The target is a DUF2288 domain-containing protein from Pseudomonadota, possibly a single domain of it. Its binding site spans helices, strands and loops, with hydrophobic side chains lying among charged ones.

Target sequence: MQEVKEKLNLETARIHWKELERFFAQGVVLNVSASLDLVEAACAVSVDDTQLVQKWLNERVLVKVTDQQALQWHEDNTELWSVVVRPWVLVQDRS

Starting 86-residue minibinder: SNNELAEAYGGVYALIEEANKPSEEERKEKQEIVLNKMKEKDSEAAEKLKEIVKEGGEDAIEKLKELAKENKFVEIYIFAMIKELQ

Modelled complex:
Amino acid sequence: MQEVKEKLNLETARIHWKELERFFAQGVVLNVSASLDLVEAACAVSVDDTQLVQKWLNERVLVKVTDQQALQWHEDNTELWSVVVRPWVLVQDRS
Amino acid sequence: SNNELAEAYGGVYALIEEANKPSEEERKEKQEIVLNKMKEKDSEAAEKLKEIVKEGGEDAIEKLKELAKENKFVEIYIFAMIKELQ
Repeated sequence: MQEVKEKLNLETARIHWKELERFFAQGVVLNVSASLDLVEAACAVSVDDTQLVQKWLNERVLVKVTDQQALQWHEDNTELWSVVVRPWVLVQDRS
Repeated sequence: SNNELAEAYGGVYALIEEANKPSEEERKEKQEIVLNKMKEKDSEAAEKLKEIVKEGGEDAIEKLKELAKENKFVEIYIFAMIKELQ
């Protein structure tokens, strides 16, 4: 478990939104609220923690990127933190 | 299928897909956009499309496919509507 978080932390990368638009078109990009740790979200998804993921979905801190958000990121070509947990790409807009 | 993907990617796959289904209001809004774009090209064909969608039923998709065969100029909007109804 701890090694999974360490590997996912190492696999996070900064990437511009336009490089992720093809994944958005596939419906696999998940937005992670700034209130939730990106690596912790990725880890819970990776280990299939359905209770924790359901909680975050209900709280809307983990949600598919909307068309409106994608348009805003497209216009700004926003740089996002990202990590891949197949089939998902988790992204987070933080400074 | 959703069941097969959940076995491959875990139970969270199904939870994420269910939580992110579009609302009925969102679906109707997208359907109206498609209809309005089609009306700009061929209002008579758009009225036929609107009538099929409003009637609905088990054969609505097949009726839309037949409409597309009869209206090649605007078929792309008819296929977009089929996608929104599924």

Structures and outcomes here are all computed, so each shift in binding is a prediction rather than a measurement. Every variant is made from and compared with the parent, the best design so far. Changes are always in the binder.

## Variant 1

With glutamine in place of Leu15 and leucine in place of Ala19, the predicted effect is negative. In the parent's helix 2, Leu15 rests against target Thr50 and Gln54, and Ala19 against Leu57. The variant has no reliable pose; added polarity or crowding may be responsible.

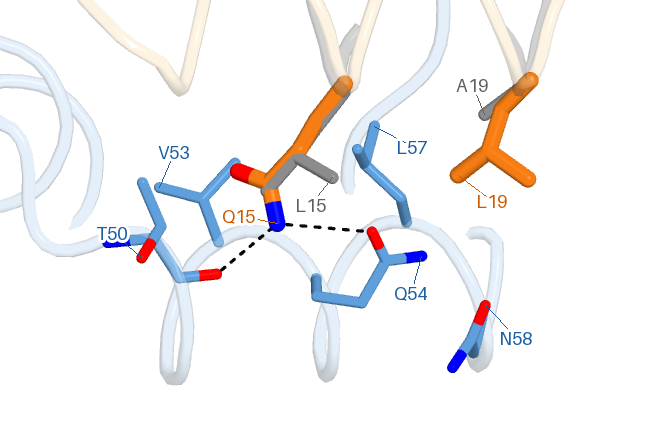
Gln15 and Leu19 near target Thr50, Gln54 and Leu57, with old side chains gray, new ones orange and target residues blue. In every panel, a dashed line is a polar contact in that particular model; only those that persist from model to model count as bonds in the text.

## Variant 2

Phenylalanine in place of Tyr9, tyrosine in place of Val12, leucine in place of Ile16 and proline in place of Glu17 have a negative predicted effect. No dependable pose emerges. Proline cannot keep Glu17's salt bridge to target Lys64 and may distort helix 2, while tyrosine may overfill Val12's space among target Val45, Asp48, Thr50 and Val53.

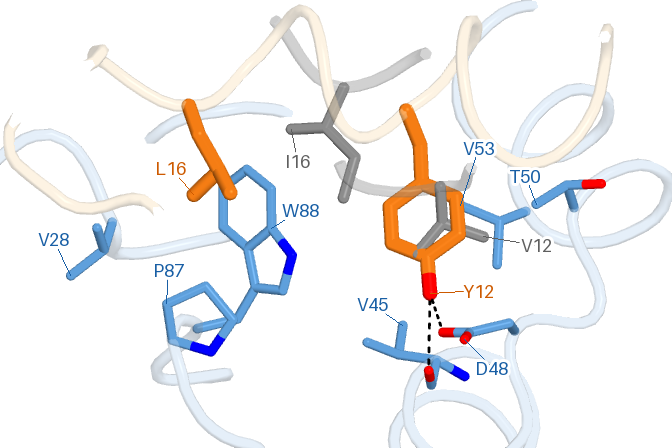
Tyr12 and Leu16 with target Val45, Asp48, Val53 and Trp88.

## Variant 3

Isoleucine in place of Leu15 and phenylalanine in place of Ile16 have a neutral predicted effect, so the parent stays. Ile15 keeps leucine's contacts. Phe16 retains target Leu30, Leu57, Lys64 and Trp88 and adds Val53, Leu62 and Val63. Losses nearby, including binder Asn20's hydrogen bond to the target Lys64 backbone, may offset this gain.

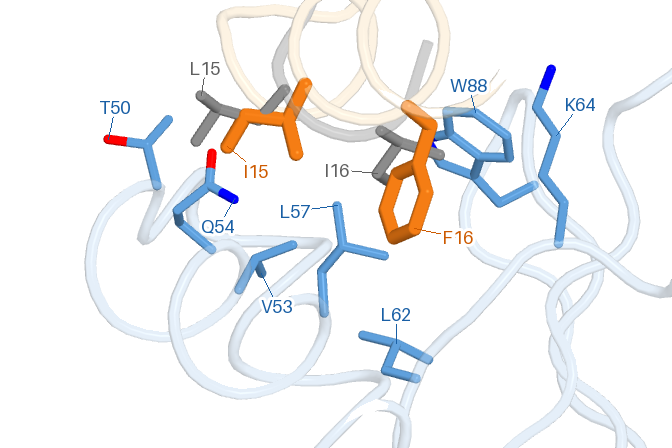
Ile15 and Phe16 beside target Thr50, Gln54, Leu57 and Trp88.

## Variant 4

For histidine in place of Gly10 and arginine in place of Val12, the predicted effect is negative. The binder cannot be placed with confidence. Loop residue Gly10 only grazes target Asp48, whereas Val12 is closely surrounded, and a long, charged side chain probably suits its largely nonpolar setting poorly.

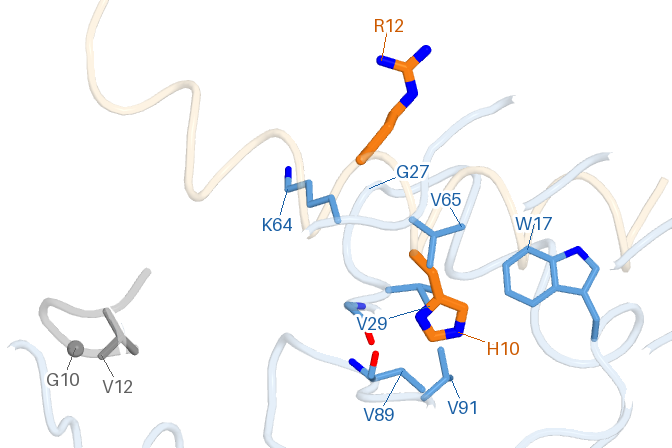
His10 and Arg12, laid onto the parent's pose, with target Trp17, Leu30 and Lys64.

## Variant 5

This variant has tyrosine in place of Gly11, isoleucine in place of Val12, phenylalanine in place of Tyr13 and histidine in place of Asn20. Its predicted effect is negative, and its pose uncertain. The parent's Gly11 and Val12 backbones hydrogen-bond to target Asp48, a close approach that added bulk could obstruct.

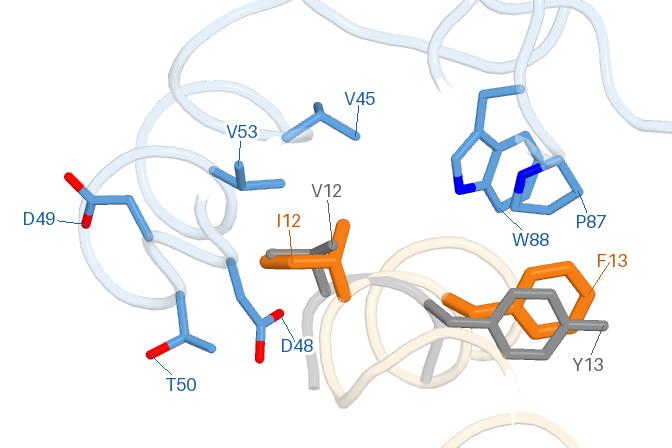
Ile12 and Phe13 near target Val45, Asp48, Pro87 and Trp88.

## Variant 6

Together, glutamate in place of Ala6, alanine in place of Tyr9, leucine in place of Tyr13 and lysine in place of Asn20 give a negative predicted effect. No convincing pose is found. Ala6 has no lasting contact to lose, but both tyrosines cover target Pro87, and Lys20 could repel target Lys64.

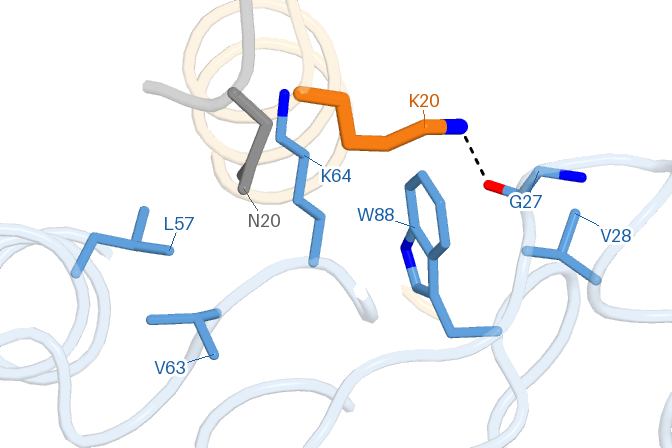
Lys20 with target Val63, Lys64 and Trp88.

## Variant 7

With glutamate in place of Tyr9 and leucine in place of Asn20, the predicted effect is strongly positive, and this becomes the parent. The pose shifts. Glu9, in helix 1, gives up tyrosine's contacts with target Arg86 and Pro87. Leu20 trades a hydrogen bond for packing against target Val28, Leu30, Lys64 and Trp88. Binder Lys21 gains a backbone hydrogen bond to target Lys64 as Glu17 loses its salt bridge. Burying leucine plausibly helps, though neither change is tested alone.

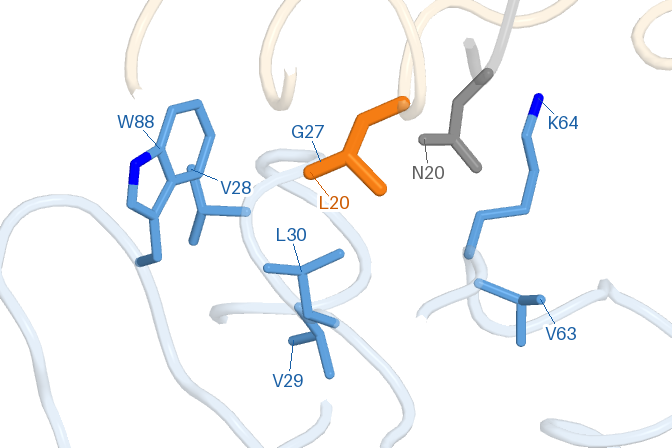
Leu20 among target Val28, Leu30, Lys64 and Trp88.

## Variant 8

Tyrosine in place of Val12, arginine in place of Lys21, histidine in place of Lys30 and phenylalanine in place of Ala80 have a strongly negative predicted effect. The pose is unreliable. Larger rings may crowd position 12 and Ala80's contact with target Ala25, and mostly uncharged histidine is unlikely to preserve Lys30's salt bridge from helix 3 to target Asp67.

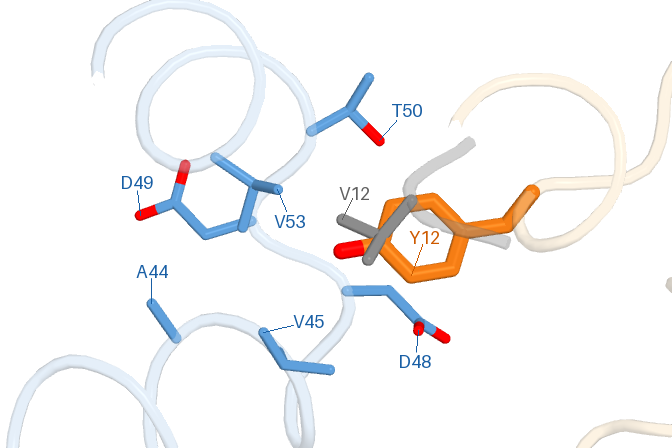
Tyr12 near target Val45, Asp48, Thr50 and Val53.

## Variant 9

Here there is leucine in place of Tyr13, methionine in place of Leu15, lysine in place of Leu20 and arginine in place of Lys37. The predicted effect is strongly negative, with no trustworthy pose. Lysine brings charge to Leu20's hydrophobic patch, and Tyr13's ring no longer covers target Pro87 and Trp88; either could contribute.

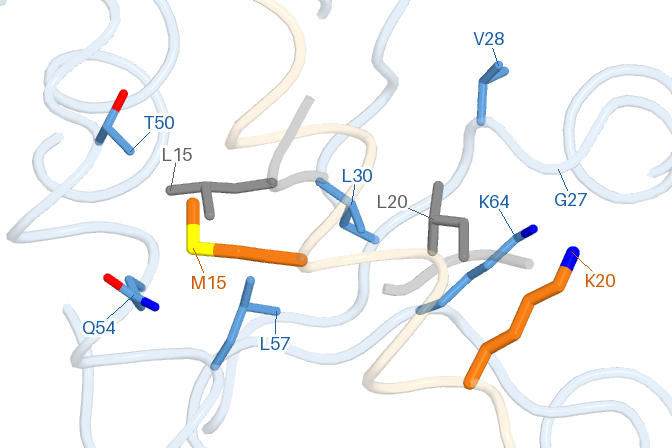
Met15 and Lys20 with target Leu30, Thr50, Gln54 and Lys64.

## Variant 10

Leucine in place of Glu9, asparagine in place of Leu20, arginine in place of Lys30 and tyrosine in place of Phe79 have a strongly positive predicted effect and are carried forward. The pose moves again. Leu9 meets target Pro87, and Tyr79, in helix 6, lies against target Glu21 and Ala25, where phenylalanine only brushed Ala25. Asn20's hydrogen bond and Glu17's salt bridge to target Lys64 return, while Arg30 scarcely reaches target Asp67. The new packing may outweigh the loss of Leu20's contacts and Lys30's salt bridge, but no single change can be credited.

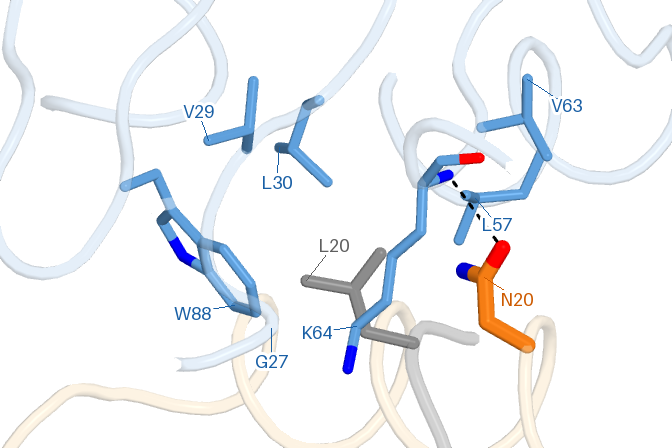
Asn20 beside target Leu30, Lys64 and Trp88.

## Variant 11

For alanine in place of Leu9, aspartate in place of Gly11, glutamine in place of Tyr77 and leucine in place of Lys83, the predicted effect is strongly negative. In a shifted pose, Ala9 leaves target Pro87 and Asp11 sits near the like-charged target Asp48. Leu83 touches only target Gln26, losing lysine's packing on Phe24, Ala25 and Gly27 and its salt bridge to Asp67. New bonds from Gln77 and Arg30 to target Asp67 apparently do not compensate.

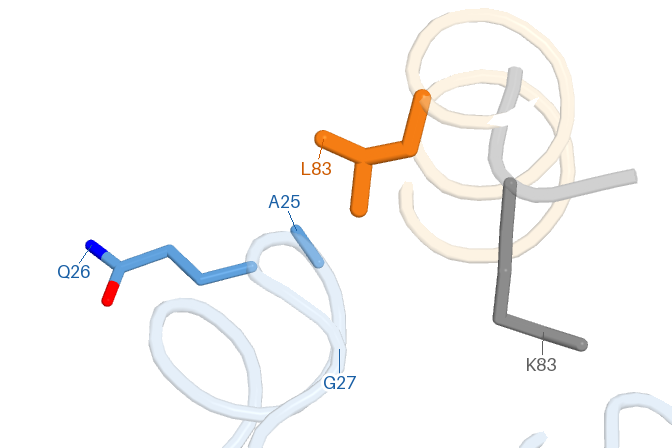
Leu83 near target Ala25, Gln26 and Gly27, with the parent laid onto the new pose.

## Variant 12

Aspartate in place of Tyr77 and phenylalanine in place of Tyr79 give a strongly negative predicted effect. No pose is well supported. Aspartate puts a charge where a ring lay against target Leu71, a likely mismatch. The cost of removing Tyr79's hydroxyl cannot be separated from it.

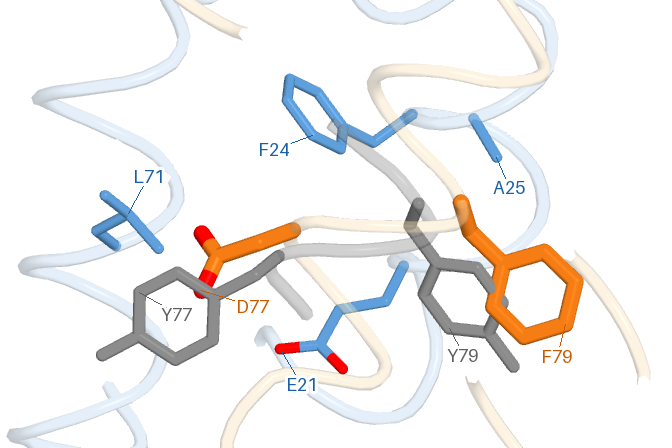
Asp77 and Phe79, laid onto the parent's pose, with target Glu21, Ala25 and Leu71.

## Variant 13

With arginine in place of Tyr13 and leucine in place of Glu84, the predicted effect is strongly negative. The binding geometry is uncertain. Removing Glu84 should ease repulsion from target Asp67, which suggests that losing Tyr13's packing on target Pro87 and Trp88 is the greater problem.

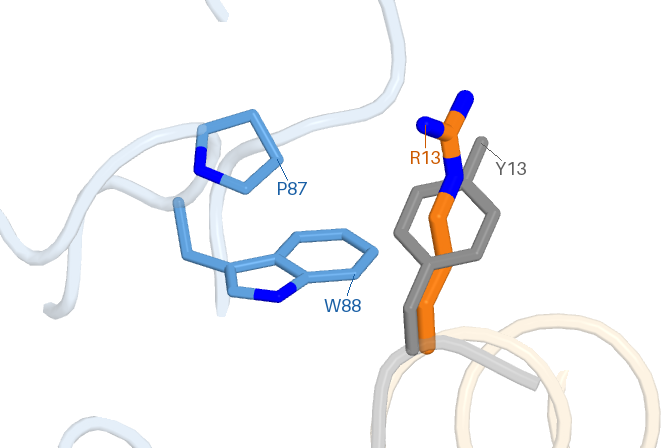
Arg13 near target Pro87 and Trp88.

## Variant 14

Isoleucine in place of Tyr13 and leucine in place of Ile76 have a strongly negative predicted effect. Again no credible pose appears. Both new residues are hydrophobic, so shape may matter, either at Tyr13's site or where Ile76 nestles among target Glu21, Phe24, Leu71 and His74.

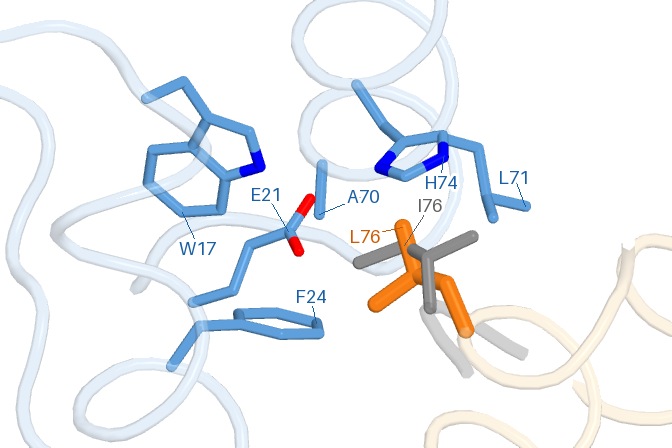
Leu76 among target Glu21, Phe24, Leu71 and His74.

## Variant 15

This variant carries methionine in place of Leu15, aspartate in place of Glu75, valine in place of Ile76 and asparagine in place of Gln86. The predicted effect is strongly negative. Met15 keeps its partners, and Asp75 still faces the like-charged target Glu21. Val76 no longer reaches target Phe24, and terminal Asn86 loses the hydrogen bond to the target Ala25 backbone, so shortening these two probably costs the most.

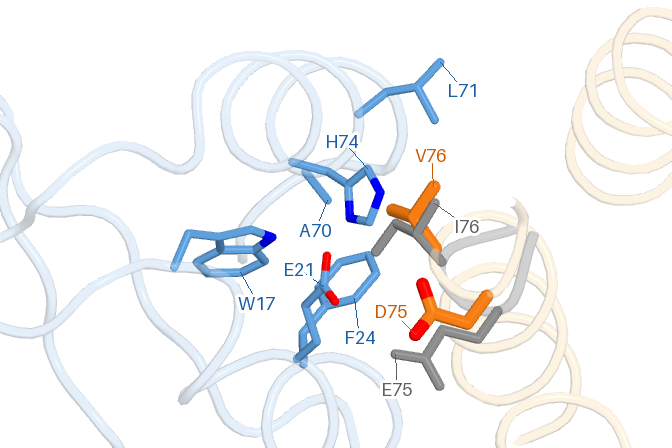
Val76 and Asp75 with target Glu21, Phe24, Leu71 and His74.

## Variant 16

For phenylalanine in place of Val12 and asparagine in place of Lys83, the predicted effect is strongly negative. The pose cannot be resolved with confidence. A ring may be too large beside target Val45 and Val53, and asparagine cannot form Lys83's salt bridge to target Asp67.

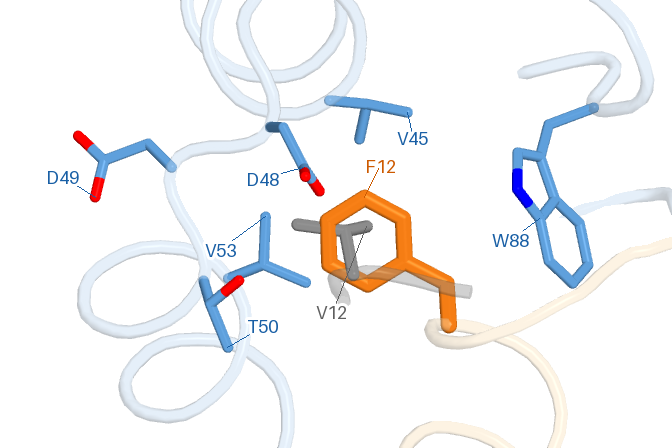
Phe12 near target Val45, Asp48, Thr50 and Val53.

## The best design and the target's preferences

Variant 10 is the best overall, with a confidently modelled interface and far better predicted binding than the start. It differs from the start by leucine in place of Tyr9, arginine in place of Lys30 and tyrosine in place of Phe79.

Final sequence: SNNELAEALGGVYALIEEANKPSEEERKERQEIVLNKMKEKDSEAAEKLKEIVKEGGEDAIEKLKELAKENKFVEIYIYAMIKELQ

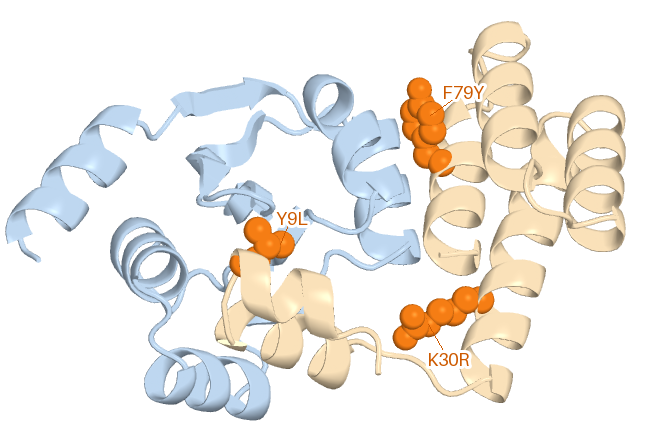
The final complex, with the target pale blue, the binder pale orange and side chains that differ from the start as orange spheres.

Binder helices 2 and 6 carry most of the interface, and their preferences are inferred from combined changes. In helix 2, the predictions favor glycine at 11 and valine at 12 beside target Asp48, tyrosine at 13 over target Pro87 and Trp88, and hydrophobic residues at 15 and 16. Position 20 accommodates hydrogen-bonding asparagine or, in a shifted pose, leucine. Leucine at 9 adds packing from helix 1.

In helix 6, they favor isoleucine at 76 against target Phe24, tyrosines at 77 and 79 against target Leu71 and Ala25, and lysine at 83 paired with target Asp67, followed by a glutamine at 86 that reaches the target backbone. They disfavor bulk at 11 and 12, acid at 11 or 77, lysine at 20, replacement of Tyr13 or Lys83, and shorter side chains at 76 and 86.